Client: The target is Macro domain-containing protein, and the binder is a minibinder of 64 residues.
Target sequence: MNIDIIVGDITALDVDAIVNAANSTLLGGGGVDGAIHRAAGPRLMEACLAIPELSPGVRCPTGEARITAGFDLKARYIIHTVGPIWLGGQSGEPEQLASCYRQSLALATEYDLASIAFPAISCGVYGYPPHRAARVAVRTLLDAPEGGPSVVRVCCFSEDMAATWREALSGAR
Starting binder sequence: MRLSKEDIIEARLYLHLYGEEDTEPTRLLKRVFEILRDSDGEISDDDYRRVREILREYRELKAR

Predicted starting complex, target first:
């Protein structure tokens, strides 16, 4: 597994799957979620609406992932995952965040995908402290089972975020 | 003093859905998280009162 930290627009990447930092409804929002919906086009909303609700308003619980086509994106697939809202770290947030990475990689393995790009899950308006999120992410990716994507990218919004992820990756290796 | 989990969840979800729009509710909630910043949820009594006042105003606007 080759892990690369980049700064850029995740919706423009030519990879097999990009990961969407979604909410439990899977029906869009702002941030990365909004950018992905805008770039993928309106068929993405139709696909998300077809994903069954497990309970009212919940198509994907926190810590889980679901897959759709990429539609108008260069990426072939979108893996929608719901990261934790930061509540101070004592409500299971690290385990839920790790589960996002694990379940997204499991879907990529199931679909025989060679490459996947992650955003900094939960580090936007969900408020997960970037240094803590990066440590969880990097450890989870490095501990991933064999047979998954050989190329893993973490696509950061800013150079400051990328520096945080690069530091965590260096410290874990 | 600590803001309730329910208040934090509500505010974060609103910003996820609508936070790119420059509206009074989104400006109010962004101020809440400026006050909370890197705290693990424990803030001064004065900051708690400030945050409670902002949340009250946000809820009045949202109810319209």
């Amino acid at each position: 597994m080759n892990i690369d930290i980049i700064v850029g627009d995740i919706t423009a990447l030519d990879v097999d799957a990009i990961v969407n930092a979604a909410n439990s409804t899977l029906l869009g929002g702002g941030g990365v979620d909004g950018a992905i919906h805008r770039a993928a086009g309106p068929r993405l909303m139709e696909a998300c609406l077809a994903i069954p609700e497990l309970s009212p308003g919940v198509r994907c619980p926190t810590g889980e992932a679901r897959i759709t086509a990429g539609f108008d994106l260069k990426a072939r697939y979108i893996i929608h995952t719901v990261g934790p809202i930061w509540l101070g770290g004592q409500s299971g947030e690290p385990e839920q965040l790790a589960s996002c990475y694990r379940q997204s990689l499991a879907l990529a393995t199931e679909y025989d995908l060679a490459s996947i790009a992650f955003p900094a899950i939960s580090c936007g308006v969900y408020g997960y402290p970037p240094h803590r999120a990066a440590r969880v992410a990097v450890r989870t990716l490095l501990d991933a089972p064999e047979g998954g994507p050989s190329v893993v990218r973490v696509c950061c919004f800013s150079e400051d975020m990328a520096a945080t992820w690069r530091e965590a990756l260096s410290g874990a290796r | 003093m600590r803001l309730s989990k329910e208040d934090i969840i509500e505010a974060r979800l609103y910003l996820h859905l609508y936070g790119e729009e420059d509206t009074e509710p989104t400006r109010l909630l962004k101020r809440v998280f400026e006050i909370l910043r890197d705290s693990d949820g424990e803030i001064s009594d004065d900051d708690y009162r400030r945050v409670r006042e902002i949340l009250r105003e946000y809820r009045e606007l949202k109810a319209r």
Structures and binding effects alike are computed here from structure-based predictions; none of them has been measured. The first variant is R37K, on the binder's helix 2. What does R37 do, and what does the substitution change?

Consultant: R37 has no steady contact with the target, so this swaps one positively charged side chain for another away from the interface. By the model, the variant is about as likely to bind as the starting design, which stays the current lead. K37 has no steady target contact either. The likely reason is simply that the charge is kept at a position the target does not feel.

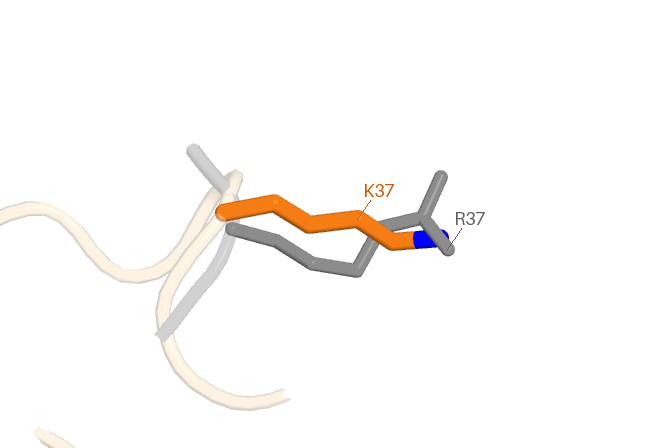
Close-up of R37K, with the old side chain in gray and the new one in orange; no target residue is near enough to be drawn in blue. Here and below, any dashes link polar atoms that lie close in one sampled model; the text goes by what most predictions agree on, which may be fewer bonds.

Client: Next is I9M/H16S, two substitutions on helix 1. What do the original residues contribute?

Consultant: I9 lies against the target's I85 and L87. H16 does more: it packs on the target's N23, D33 and Y126, hydrogen-bonds to N23 and D33, and its backbone pairs with the backbone of G30. The variant is predicted to weaken binding, so the current lead is unchanged. The model gives no dependable pose, so new contacts cannot be read. Serine is much smaller than histidine and may fill the site poorly, but the two substitutions are not separated here.

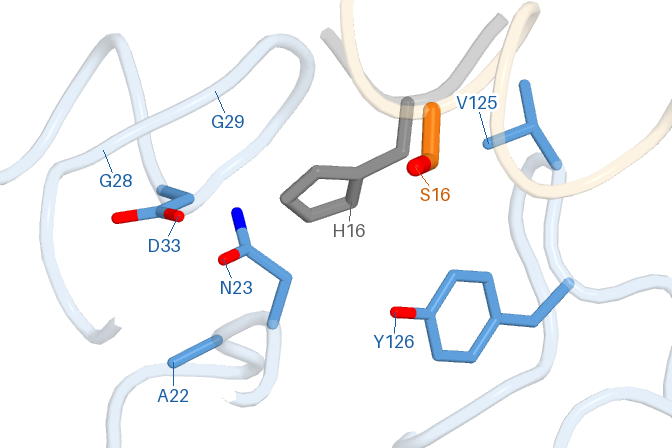
Close-up of H16S, with target residues A22, N23, G28, G29, D33, V125 and Y126.

Client: K5M/I9L also changes helix 1. What is at stake at those positions?

Consultant: K5 packs on the target's L87 and hydrogen-bonds to S91, while I9 covers I85 and L87. The variant is far inferior by the score, and the starting design remains the current lead. Its pose is too uncertain to show what M5 and L9 touch. Methionine cannot replace lysine's hydrogen bond to S91, which may be part of the loss; how much belongs to I9L is unknown.

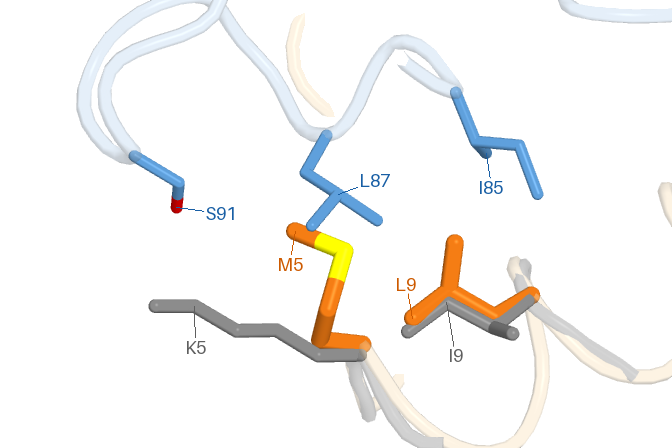
Close-up of K5M/I9L laid onto the earlier design's pose, with target residues I85, L87 and S91.

Client: What about R12E, a single substitution in the middle of helix 1?

Consultant: R12 packs on the target's I85 and Y126, and its side chain hydrogen-bonds to the backbone of V125. Glutamate replaces a long, positive side chain with a shorter, negative one. This variant is expected to be a much weaker binder, and the current lead stands. No trustworthy pose comes out of the model, so the contacts of E12 are unknown. The reversed charge is the probable cause.

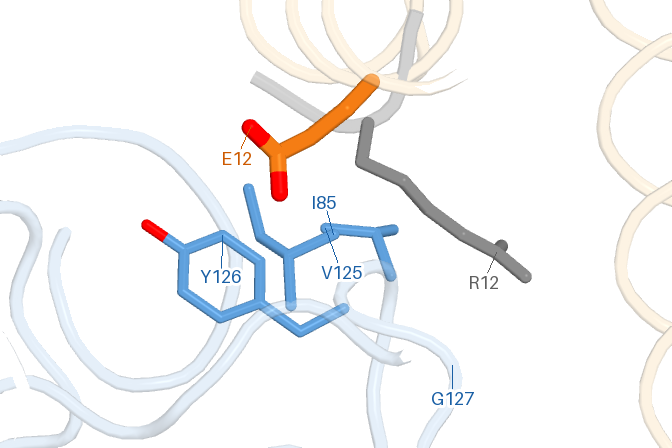
Close-up of R12E laid onto the earlier design's pose, with target residues I85, V125, Y126 and G127.

Client: H16P/D40T pairs a helix 1 position with a loop position. What do these residues do beforehand?

Consultant: H16 has the contacts already described, with N23, D33, Y126 and the backbone of G30 on the target. D40 only grazes the target's G88. By the model, the variant is far less likely to bind, and the lead does not change. Neither new residue can be placed with confidence. Proline tends to disrupt helices, a plausible problem at position 16, though D40T was changed at the same time.

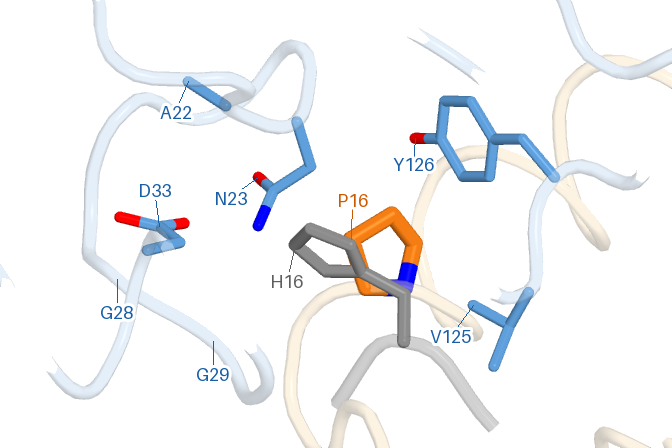
Close-up of H16P, with target residues A22, N23, G28, G29, D33, V125 and Y126.

Client: And H16T, with nothing else altered?

Consultant: The same histidine contacts are at stake, now with a small, polar, branched side chain in their place. The score puts this variant far below the current lead, which is kept. Since this is a single substitution, the predicted loss belongs to position 16. The model offers no reliable pose for T16, but threonine is smaller and lacks an aromatic ring, so it probably covers less of the target.

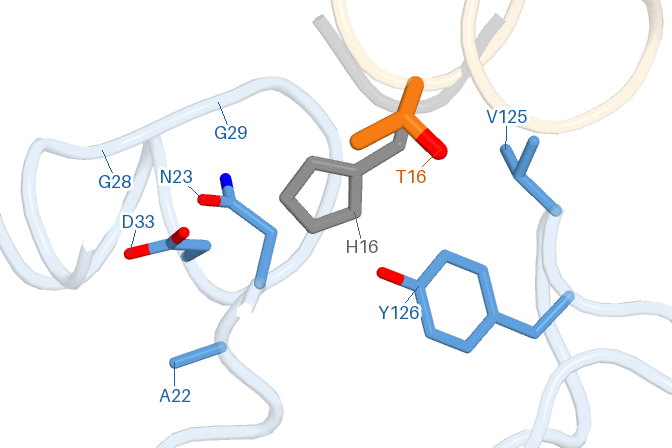
Close-up of H16T, with target residues A22, N23, G28, G29, D33, V125 and Y126.

Client: E20D shortens an acidic side chain in the loop after helix 1. What does E20 hold on to?

Consultant: E20 packs on the target's G30, hydrogen-bonds through its side chain to the backbone of G31, and forms a salt bridge with R38. The variant is predicted to strengthen binding and becomes the current lead. D20 keeps the contacts with G30 and G31 but loses the salt bridge to R38. The contacts therefore do not explain the gain; they show only that the shorter acid still serves the glycine loop.

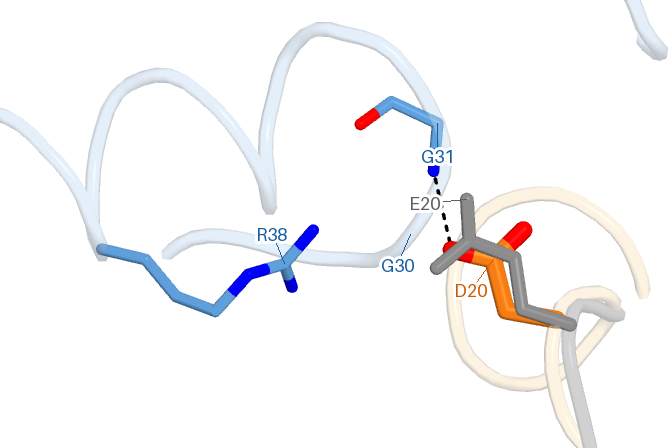
Close-up of E20D, with target residues G30, G31 and R38.

Client: On that lead, H16F/S39P changes helix 1 and a loop. What are the starting contacts?

Consultant: H16 now packs on the target's A22, N23, D33 and Y126, with hydrogen bonds to N23 and D33 and the backbone pairing with G30. S39 has no steady target contact. The variant is superior by the score, so both substitutions are carried forward. F16 gives up the side-chain hydrogen bonds but keeps the backbone one, and it packs more widely, on A21, A22, N23, G29, D33, V125 and Y126. P39 packs on the target's P129, and its backbone hydrogen-bonds to W86. The larger hydrophobic ring may well help, but the two substitutions share the credit.

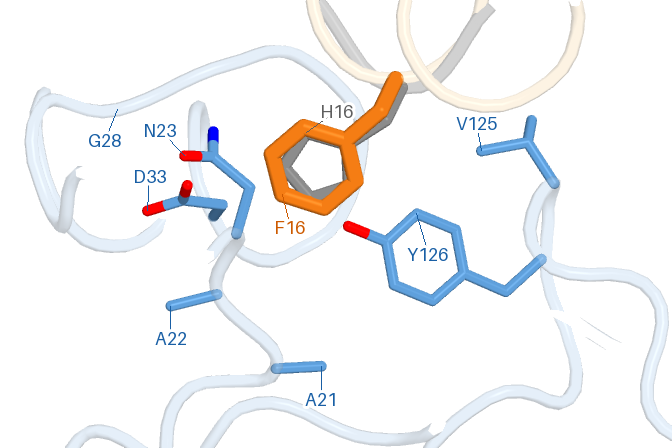
Close-up of H16F, with target residues A21, A22, N23, G28, D33, V125 and Y126.

Client: L15Y puts an aromatic side chain one position earlier on helix 1. What does L15 touch?

Consultant: L15 packs on the target's V125. The variant is expected to be a far weaker binder, and the current lead holds. Y15 still reaches V125, and D40 gains a hydrogen bond to the target's H131, but K5 loses its packing on L87 and P39 its backbone hydrogen bond to W86. Tyrosine's extra bulk probably fits badly here and disturbs contacts elsewhere.

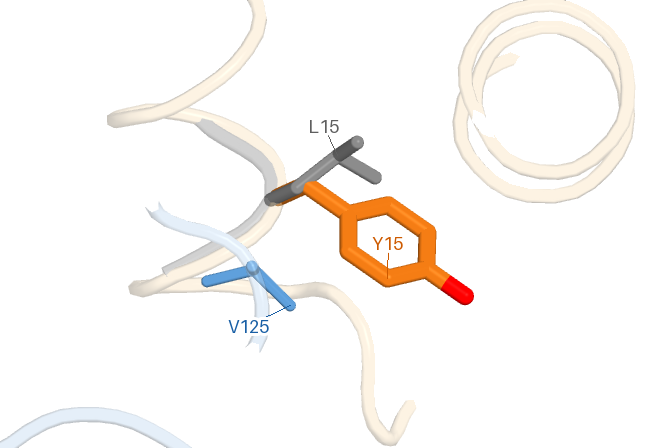
Close-up of L15Y, with target residue V125.

Client: R12H/L15M revisits two helix 1 positions together. What changes?

Consultant: R12 packs on the target's I85 and Y126 and hydrogen-bonds to the backbone of V125; L15 packs on V125. By the model, this variant is less likely to bind than the current lead, which stays. H12 and M15 keep the packing, but the hydrogen bond from position 12 disappears, as does the one from P39's backbone to W86. The shorter histidine may be unable to replace arginine's polar contact, though L15M could also contribute.

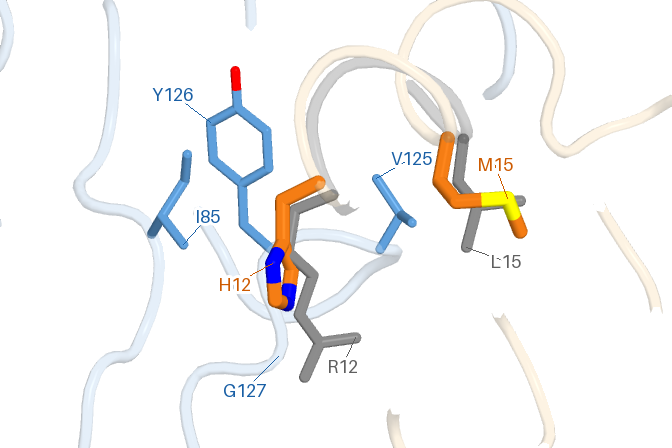
Close-up of R12H/L15M, with target residues I85, V125, Y126 and G127.

Client: F16L keeps position 16 hydrophobic but removes the ring. How does it fare?

Consultant: F16 packs on the target's A21, A22, N23, G29, D33, V125 and Y126, and its backbone pairs with G30. Replacing it with leucine is predicted to weaken binding greatly, so phenylalanine stays in the lead. The new side chain has no dependable placement. Leucine is hydrophobic too, which suggests that the size and flatness of the aromatic ring matter here.

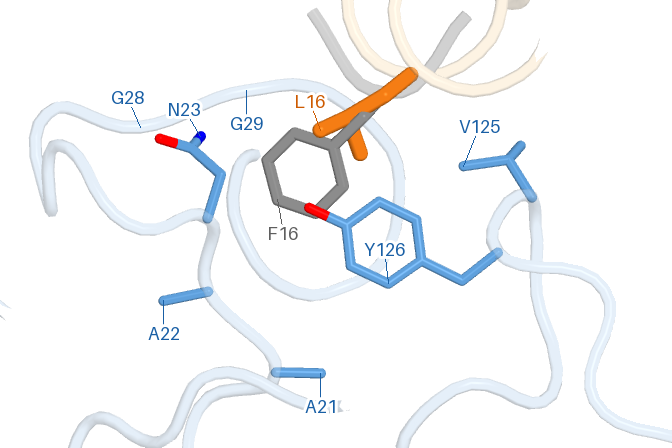
Close-up of F16L, with target residues A21, A22, N23, G28, G29, V125 and Y126.

Client: L15V/D20E trims one side chain and lengthens another. What do the two positions do in the lead?

Consultant: L15 packs on the target's V125, while D20 packs on G30 and hydrogen-bonds to the backbone of G31. The variant is far inferior by the score and is not carried forward. V15 still touches V125, and E20 regains the salt bridge to R38 while keeping its glycine contacts. F16, however, loses A21, and P39's backbone loses W86. Valine's smaller side chain may pack less fully, but the two effects cannot be separated.

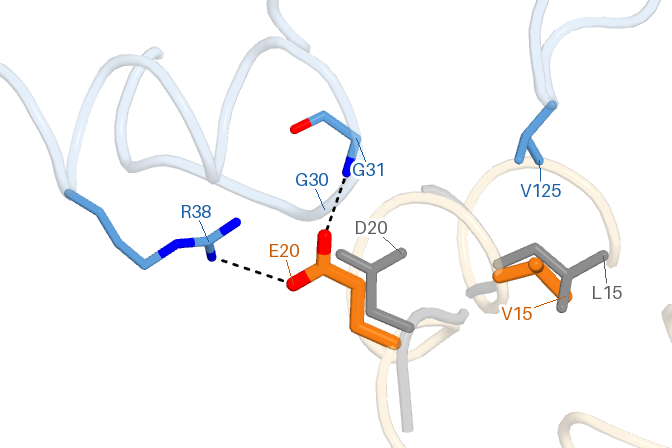
Close-up of L15V/D20E, with target residues G30, G31, R38 and V125.

Client: F16V tries a smaller hydrophobic residue at position 16. What is the result?

Consultant: The broad packing of F16, from A21 to Y126 on the target, is again what is at risk. The model rates this variant far less likely to bind, and the current lead remains. V16 cannot be placed reliably. Valine is smaller than phenylalanine and has no ring, so it probably leaves much of that surface uncovered.

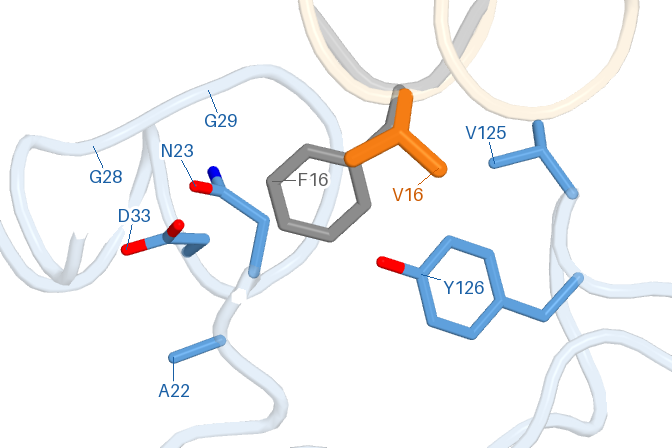
Close-up of F16V, with target residues A22, N23, G28, G29, D33, V125 and Y126.

Client: G19Q adds a side chain in the loop, next to D20. Does G19 do anything beforehand?

Consultant: G19 makes no steady contact with the target. The variant is expected to be a much stronger binder, and it becomes the current lead. Q19 packs on the target's G30, G31 and V125. In exchange, K5 loses L87, and F16 loses A21 and V125. The likely reason is that glutamine supplies a side chain where glycine has none, covering the target's glycine loop.

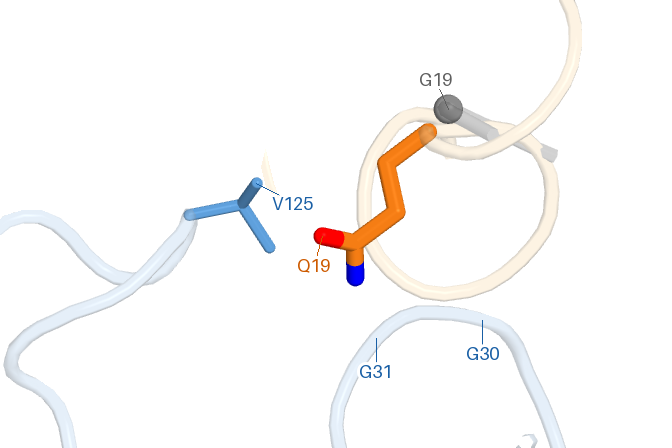
Close-up of G19Q, with target residues G30, G31 and V125.

Client: I8T replaces a hydrophobic residue near the start of helix 1. What does I8 contact?

Consultant: I8 packs on the target's L87. The substitution is predicted to weaken binding, so I8 is retained. T8 still touches L87; K5 regains its packing on L87 and its hydrogen bond to S91, and P39 packs on P129, while Q19 loses G31. Despite those gains the score falls, perhaps because threonine is more polar than isoleucine and suits a hydrophobic neighbor less well.

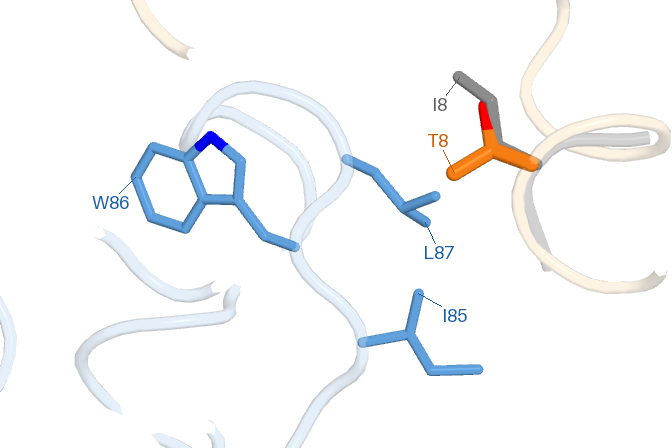
Close-up of I8T, with target residues I85, W86 and L87.

Client: F16Y keeps the ring and adds a hydroxyl. What does that do?

Consultant: In the current lead, F16 packs on the target's A22, N23, G29, D33 and Y126, with its backbone paired to G30. The tyrosine variant is inferior by the score, and the lead is unchanged. Y16 keeps all of those contacts and adds hydrogen bonds to D33 and to the backbone of N23. The contacts alone would suggest a gain, so they do not explain the result; the cost of burying a polar hydroxyl is one possibility.

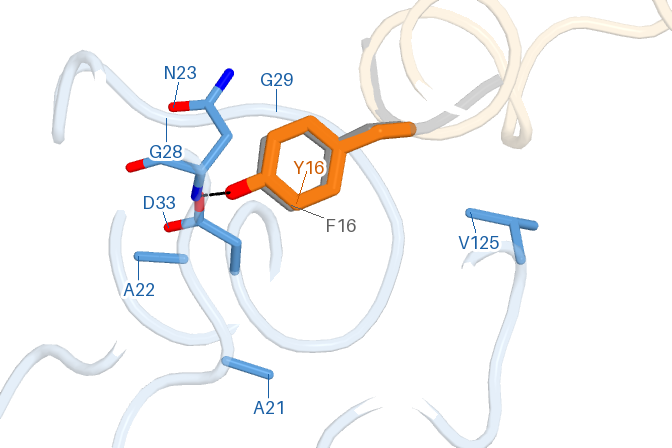
Close-up of F16Y, with target residues A21, A22, N23, G28, G29, D33 and V125.

Client: L15I/D20L changes a packing residue and the loop acid. What do they hold?

Consultant: L15 packs on the target's V125; D20 packs on G30 and hydrogen-bonds to the backbone of G31. By the model, the variant is far less likely to bind, and the current lead is kept. Its pose is too unsure to read contacts from. Leucine cannot make the acid's hydrogen bond to G31, a probable part of the loss, although L15I may matter too.

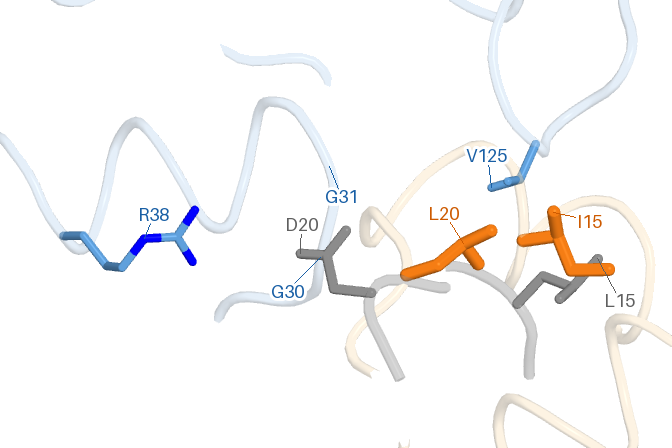
Close-up of L15I/D20L laid onto the earlier design's pose, with target residues G30, G31, R38 and V125.

Client: Which design is the overall best, then?

Consultant: It is the G19Q variant, which also carries H16F, E20D and S39P. It is predicted to bind far more strongly than the starting design.
Final binder sequence: MRLSKEDIIEARLYLFLYQDEDTEPTRLLKRVFEILRDPDGEISDDDYRRVREILREYRELKAR

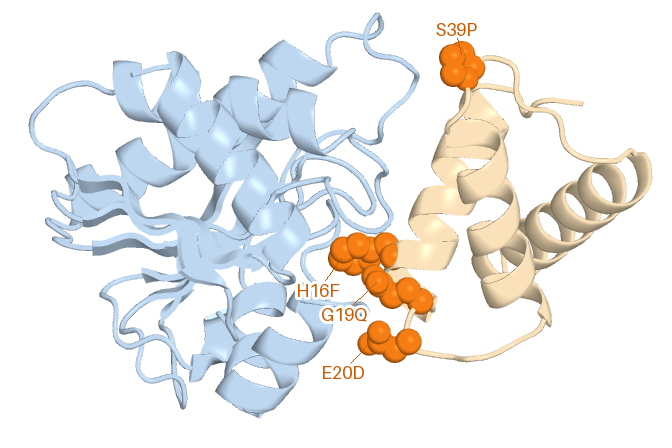
The whole final complex, with the target in pale blue, the binder in pale orange and the side chains that differ from the start as orange spheres.

Client: What does this target want from a binder?

Consultant: The predictions favor a helix that lays hydrophobic side chains along the target's I85, L87, V125 and Y126, followed by a loop that covers G30 and G31. I8 and I9 serve the L87 end. Threonine at 8 is predicted to cost binding, while the losses with methionine or leucine at 9 came alongside other changes. L13 packs on I85 and Y126 but is untested.

At position 12, a long, positive side chain that packs and also reaches the backbone of V125 is favored; a negative charge is best avoided, and histidine looks doubtful. Position 15 favors leucine against V125. Tyrosine there scores far worse on its own, whereas methionine, valine and isoleucine were tried only in company.

Position 16 favors phenylalanine, which spreads over A22, N23, G29, D33 and Y126. Its arrival coincided with S39P, but leucine, valine and tyrosine each score lower in its place. In the loop, glutamine at 19 adds cover over the glycines, and a short acid at 20 keeps the hydrogen bond to G31. The salt bridge to R38 appears dispensable, and a hydrophobic residue at 20 looks risky, though it was tested only together with L15I. Position 37, away from the target, tolerates lysine or arginine.